A tryptophan sits in the middle of this binding site, with a proline-rich loop on one side and charged helical residues around the edges. The target is an AlpA family transcriptional regulator from Rhodospirillales, or possibly one domain of it, and the binder is an 89-residue minibinder.

Target: MELDMPHMTRQTLIEEYPVPKTRPGLRRWIKKLGFPKPVYAHSNLPLWSPEAVEEWFESRSAYRFDAGRVTHAKDKG

Starting binder: PPFEDLPEEEQKKRRKQLAQAVMLLNELADEIKSTLKEKGKLSREEALFGLEVADELEGIIDAIGMGKYSEKPKKVIKEIKKEVKKYIQ

Computed backbone of the complex, before any changes:
Amino acid sequence: MELDMPHMTRQTLIEEYPVPKTRPGLRRWIKKLGFPKPVYAHSNLPLWSPEAVEEWFESRSAYRFDAGRVTHAKDKG
Amino acid sequence: PPFEDLPEEEQKKRRKQLAQAVMLLNELADEIKSTLKEKGKLSREEALFGLEVADELEGIIDAIGMGKYSEKPKKVIKEIKKEVKKYIQ
């Protein structure tokens, strides 16, 4: 076993996660939604960390819980 | 083949993907609602971005292939598109 958590190619990324299938779409999510940037191996092969992608999706869920708690606390007057 | 007839591992994968897409959809909806509450309107730029993301999410959800289980998220997408289009004219 050479890698425990191998970085993903673009093809693996779009197969495993609900992200845009096109390079312009992924670039847009990186720039505007903070989607994780790839690292480049062997000159021009973009690779994504599964951990970074999982964390990105999880932060969306955590943000919702935070917003709900803050809104609820403010409404107690 | 119908989602119900897929191997259990494929069903689990698609459920996770749909849940992740729904989290993004809810975030988009919340962002739009928060902006409308604070400013009373969306700028043209905000509306165009919202429409673009909603279109992307619709295509993503269709590609996941969960049939009837995608009906609620797609209905929310339709409502988001309807709302943001008010500000693109």

Every structure and binding effect described here is computed, not measured. The binder meets the site with two helices. Helix 1 runs past the target's E16, P18, F57 and R60, while helix 2 covers the target's P20, R28, K32 and that central tryptophan, W29. Each variant is built on and compared with the baseline, the best design so far.

The first variant combines Q17→F and E56→S, and the predicted effect on binding is strongly detrimental. The complex can no longer be modelled reliably. In the baseline, Q17 on helix 1 hydrogen-bonds to the backbone of the target's E15 and E16, while E56 on helix 2 forms a salt bridge with the target's R28 and a hydrogen bond to its W29. Phenylalanine cannot make such hydrogen bonds and serine is short and uncharged, so either could be responsible.

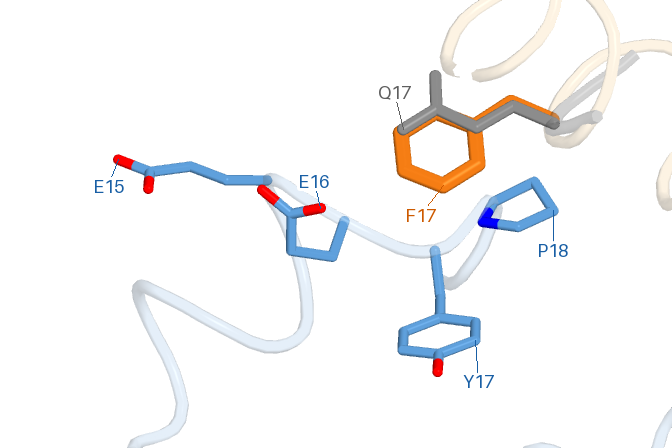
Q17→F, overlaid on the baseline's pose near the target's E15, E16 and P18, with the old side chain gray, the new one orange and target residues blue. Dashes in these pictures mark polar contacts in a single prediction; only those that persist from model to model count as bonds in the text.

With Q20→K, on helix 1, the modelled affinity is lower than the baseline's. Lysine keeps glutamine's contacts with the target's P18 and F57, reaches its Y17 and forms a salt bridge with its E54. However, the binder's K16 loses its own bridge to E54, and its K13 loses a hydrogen bond to the target's E15 backbone. The new charge may simply displace an existing partner.

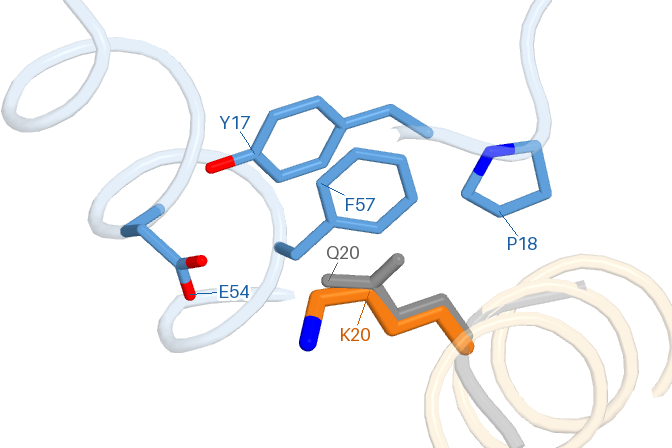
Q20→K beside the target's Y17, P18, E54 and F57.

Swapped into the baseline, Q20→V severely impairs predicted binding. No trustworthy arrangement of the pair emerges. Valine is short, branched close to the backbone and less suited to a helix, so it plausibly cannot span the target's P18 and F57 as glutamine does.

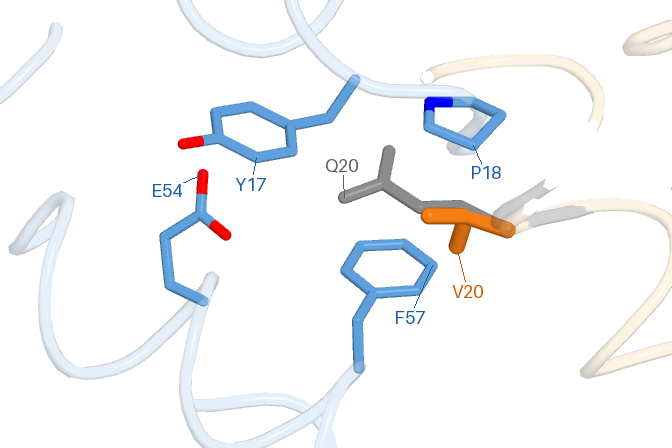
Q20→V, overlaid on the baseline's pose near the target's P18, E54 and F57.

The variant carrying E27→D and I60→M is computed to bind less well. On helix 1, D27 keeps the salt bridge to the target's R60. On helix 2, M60 touches the same target residues as isoleucine: P18, V19, P20 and W29. Elsewhere, the binder's E45 gains a bridge to the target's K32, but its K13 and Q17 lose some of their hold on the target's E15, E16 and P18. These shifts do not single out either substitution.

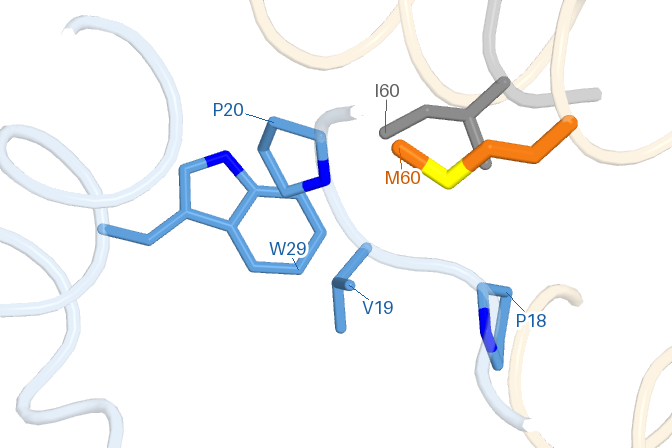
I60→M among the target's P18, V19, P20 and W29.

For this binder, Q17→M together with E52→P is predicted to help binding. M17 gives up glutamine's backbone hydrogen bonds and lies along the target's E16, Y17 and P18, a surface that could suit a flexible, nonpolar side chain. P52, on helix 2, loses the salt bridge to the target's R28 but still rests against it. The binder also shifts, bringing its E27 to the target's R64 and its E56 to the target's P20. The credit belongs to the pair, and both enter the new baseline.

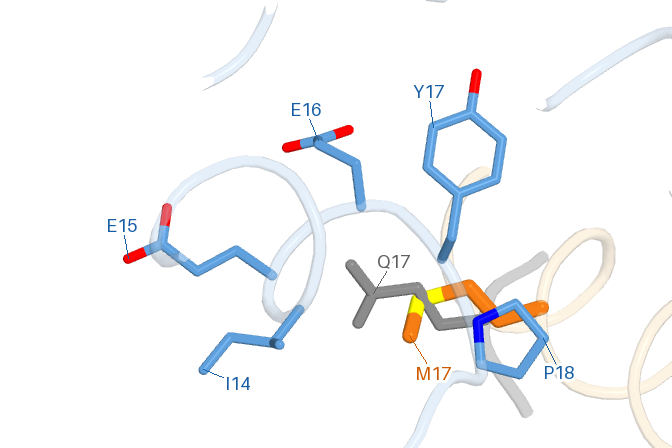
Q17→M along the target's E15, E16, Y17 and P18.

The computed effect of K33→Q with I60→H is highly unfavorable. The binder's placement becomes uncertain. Its K33, on helix 1, has no lasting contact with the target, whereas its I60 nestles between the target's proline-rich loop and W29. A polar ring in that nonpolar hollow is the likelier cause, though this variant does not separate the substitutions.

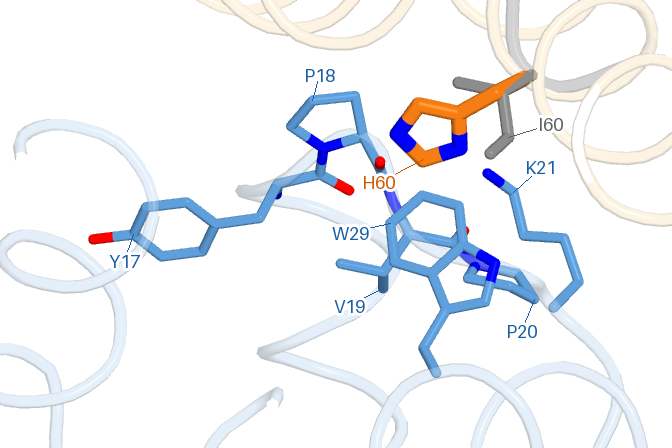
I60→H, overlaid on the baseline's pose near the target's P18, V19, P20 and W29.

With I60→M alone, the expected affinity is far below the baseline's. There is again no dependable model of the complex, and this time the loss belongs to a single substitution. Methionine is nonpolar too, so hydrophobicity seems insufficient here. Isoleucine's compact, branched shape may be what fits between the target's loop and W29.

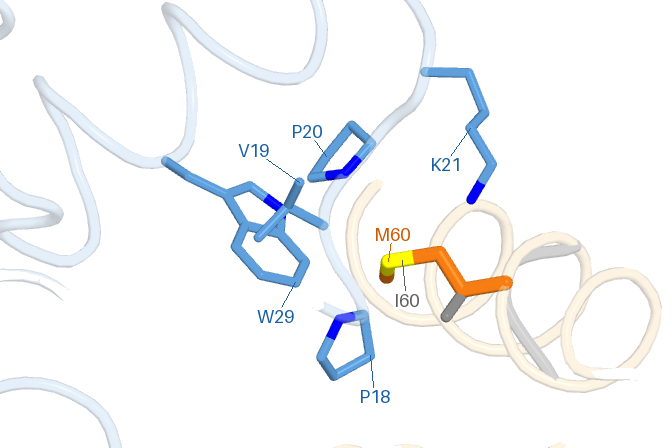
I60→M, overlaid on the baseline's pose near the target's P18, P20, K21 and W29.

Introducing M17→N and A21→L on helix 1 weakens predicted binding. N17 restores a hydrogen bond to the target's E16 backbone but loses methionine's contact with its Y17. L21 touches only the target's P18, as alanine does. The binder shifts, parting its L24 from the target's F57 and its E27 from the target's R64. The hydrogen bond apparently does not repay the lost packing, and the larger leucine finds no new partner.

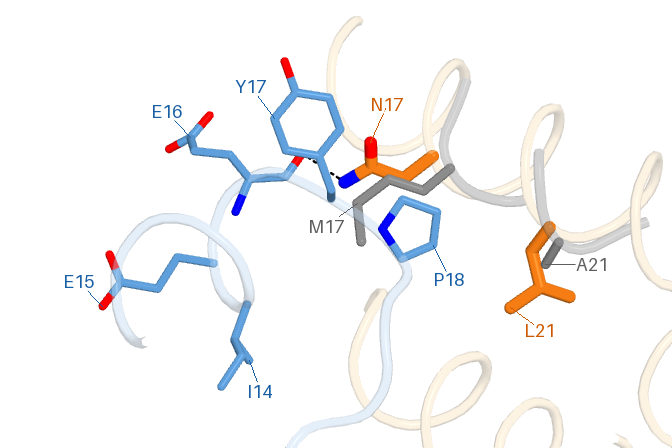
M17→N and A21→L near the target's E16, Y17 and P18.

In the model, binding of the variant with I60→L and A63→M is heavily impaired. No convincing complex forms. Leucine has isoleucine's size but branches farther from the backbone, which may spoil the fit against the target's loop and W29. The binder's A63, also on helix 2, only grazes the target's K21, and methionine could crowd that spot. Either explanation remains open.

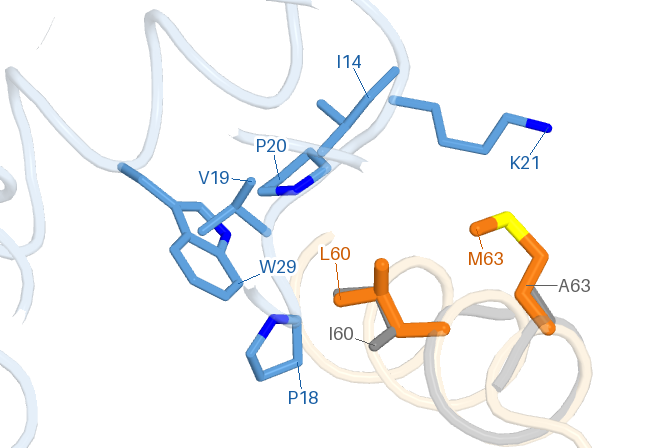
I60→L and A63→M, overlaid on the baseline's pose near the target's P18, P20, K21 and W29.

The substitution E56→D helps binding, according to the prediction. Aspartate keeps the salt bridge to the target's R28, the hydrogen bond to its W29 and the contact with its P20, and now also packs against W29. The binder resettles, and its E27 leaves the target's R64. A shorter side chain with the same charge probably lets helix 2 sit more snugly on the tryptophan. D56 joins the baseline.

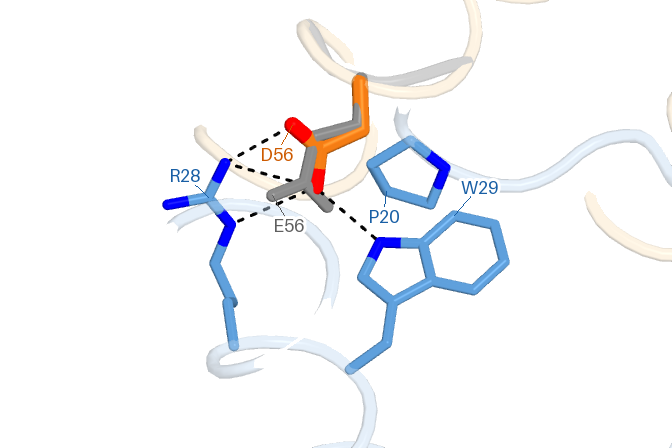
E56→D beside the target's P20, R28 and W29.

The effect of F49→I with I60→M on modelled binding is strongly detrimental. In the baseline, F49 on helix 2 spreads across the target's K32, L33, F65 and G68, while the smaller isoleucine reaches only K32. M60 keeps the usual target neighbors. Losing the broad aromatic ring could matter, but I60→M has already proved costly alone in an earlier baseline, so the share due to position 49 is unclear.

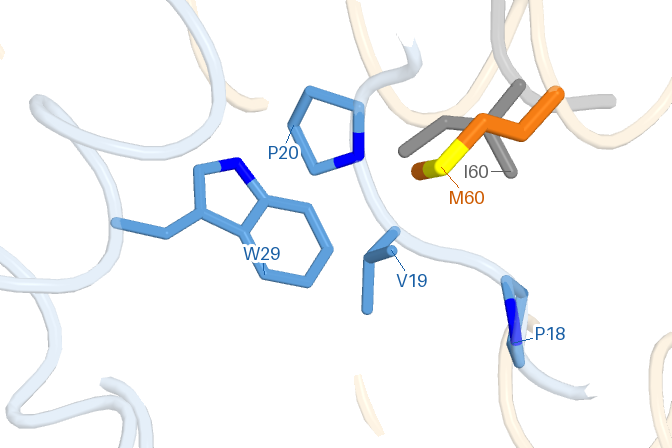
I60→M against the target's P18, V19, P20 and W29.

The variant with L24→F and E31→M, both on helix 1, has a lower predicted affinity than the baseline. F24 still meets the target's W29, W56 and R60, but trades its F57 for its L33. M31 stays beside the target's R64 and reaches its V70, yet loses glutamate's contact and backbone hydrogen bond with its F65. A ring may fit this aromatic patch less well than leucine, or the missing hydrogen bond may be the cost.

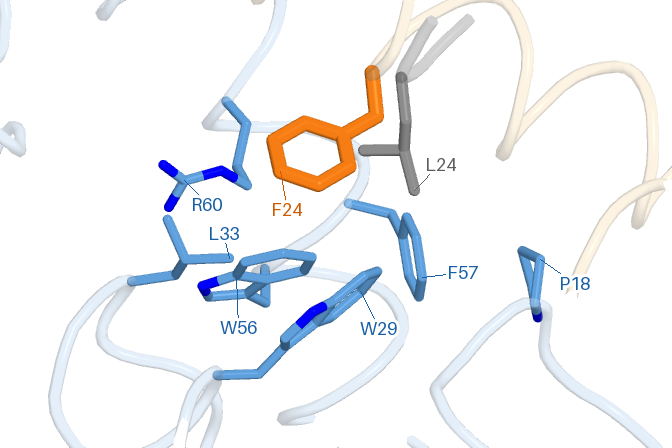
L24→F among the target's W29, L33, W56, F57 and R60.

Swapped in alone, E27→D leaves computed binding about the same. Aspartate preserves the salt bridge to the target's R60. It loses the packing against that residue and a hydrogen bond to the target's S61 backbone, but gains contact with its Y63. Either acid seems to serve, which points to I60→M as the likelier problem in their earlier pairing. The baseline keeps E27.

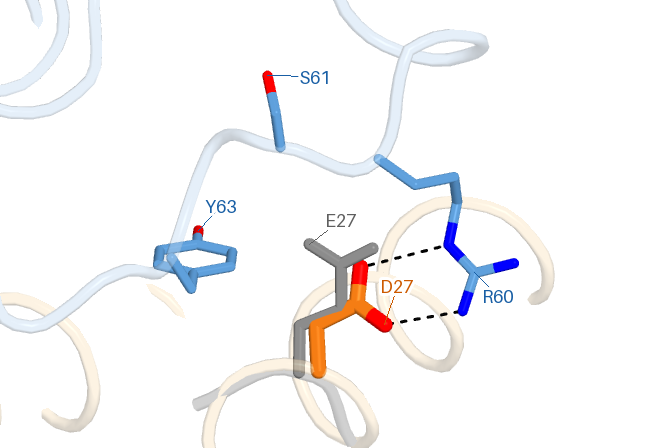
E27→D near the target's R60, S61 and Y63.

With Q20→R, predicted binding is improved. Arginine keeps the contacts with the target's P18 and F57 and forms salt bridges with both its E54 and E58. The binder's K16 gives up E54 and its A21 leaves P18, while its K13 and M23 gain contact with the target's E16 and S61, respectively. Lysine here bridged only to E54, so arginine's longer reach and broad charged tip may make the difference, although lysine was tested in an earlier baseline. R20 is carried forward.

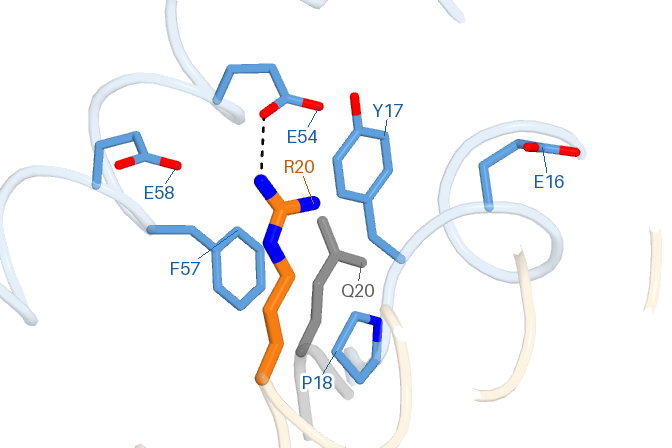
Q20→R beside the target's P18, F57, E54 and E58.

For this binder, K33→E is predicted to be roughly binding-neutral. Neither side chain makes a lasting contact with the target, which probably explains why reversing the charge matters little. The binder's R20 loses its bridge to the target's E58 and its M23 leaves the target's S61, without evident cost, so those contacts may be marginal. The baseline keeps K33.

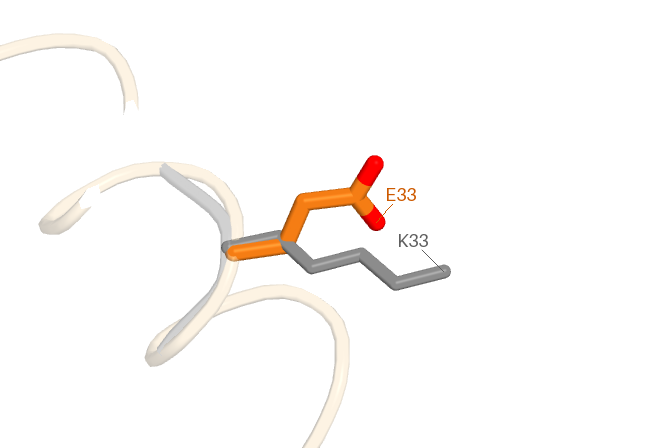
K33→E, with no target residue close enough to be drawn.

The expected effect of M23→A with K33→E is about neutral. The binder's M23, on helix 1, lies against the target's F57, R60 and S61, whereas alanine merely brushes S61. E33 again stays clear of the target. The binder shifts, and its E27 stops packing against the target's R60. The contacts do not explain why these losses cost so little, and the baseline is unchanged.

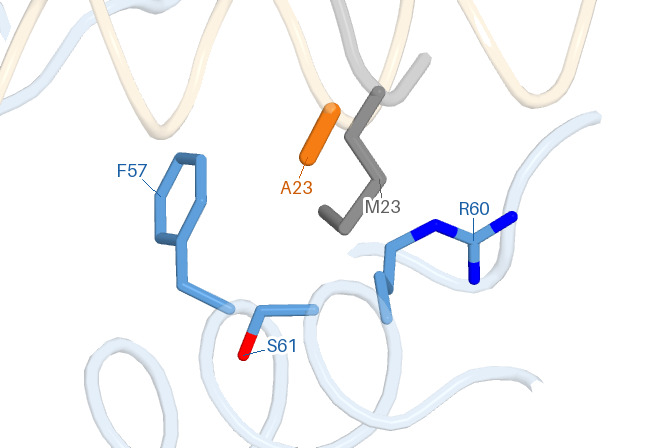
M23→A near the target's F57, R60 and S61.

The best design overall carries Q17→M, Q20→R, E52→P and E56→D. It is predicted to bind far better than the starting binder, and its interface is modelled with confidence.

Final binder: PPFEDLPEEEQKKRRKMLARAVMLLNELADEIKSTLKEKGKLSREEALFGLPVADDLEGIIDAIGMGKYSEKPKKVIKEIKKEVKKYIQ

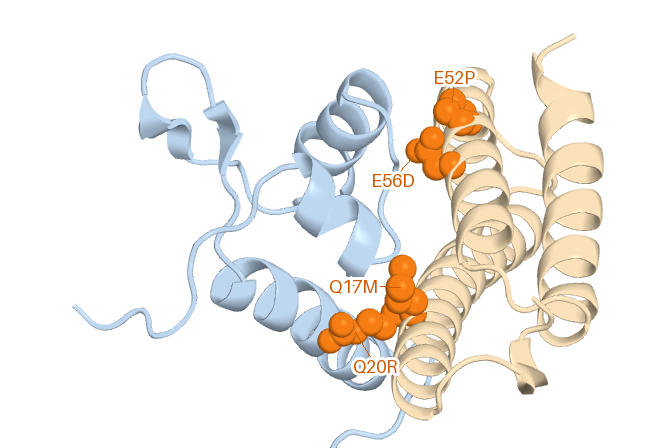
The whole final complex, with the target pale blue, the binder pale orange and the side chains that differ from the start as orange spheres.

Against this target, the predictions favor a close fit around W29 and the proline-rich loop. Binder position 60 is best left as isoleucine, since every variant replacing it fares worse. Position 56 favors a short acid that pairs with the target's R28 and hydrogen-bonds to its W29. The binder's L24 and L57 complete the nonpolar cover over the tryptophan, and its F49 rests on the target's K32 and L33. L57 is untested, and L24 and F49 are changed only in pairs.

Farther out, the predictions favor methionine at binder position 17 along the target's loop, a gain seen only together with proline at 52. Position 20 favors arginine facing the target's E54 and E58. Either acid at 27 can meet the target's R60, and the binder's K13 pairs with the target's E16. Binder positions 23 and 33 appear tolerant. The substitutions to avoid, by these predictions, are valine or lysine at 20, methionine at 60 and probably any other reshaping of that isoleucine.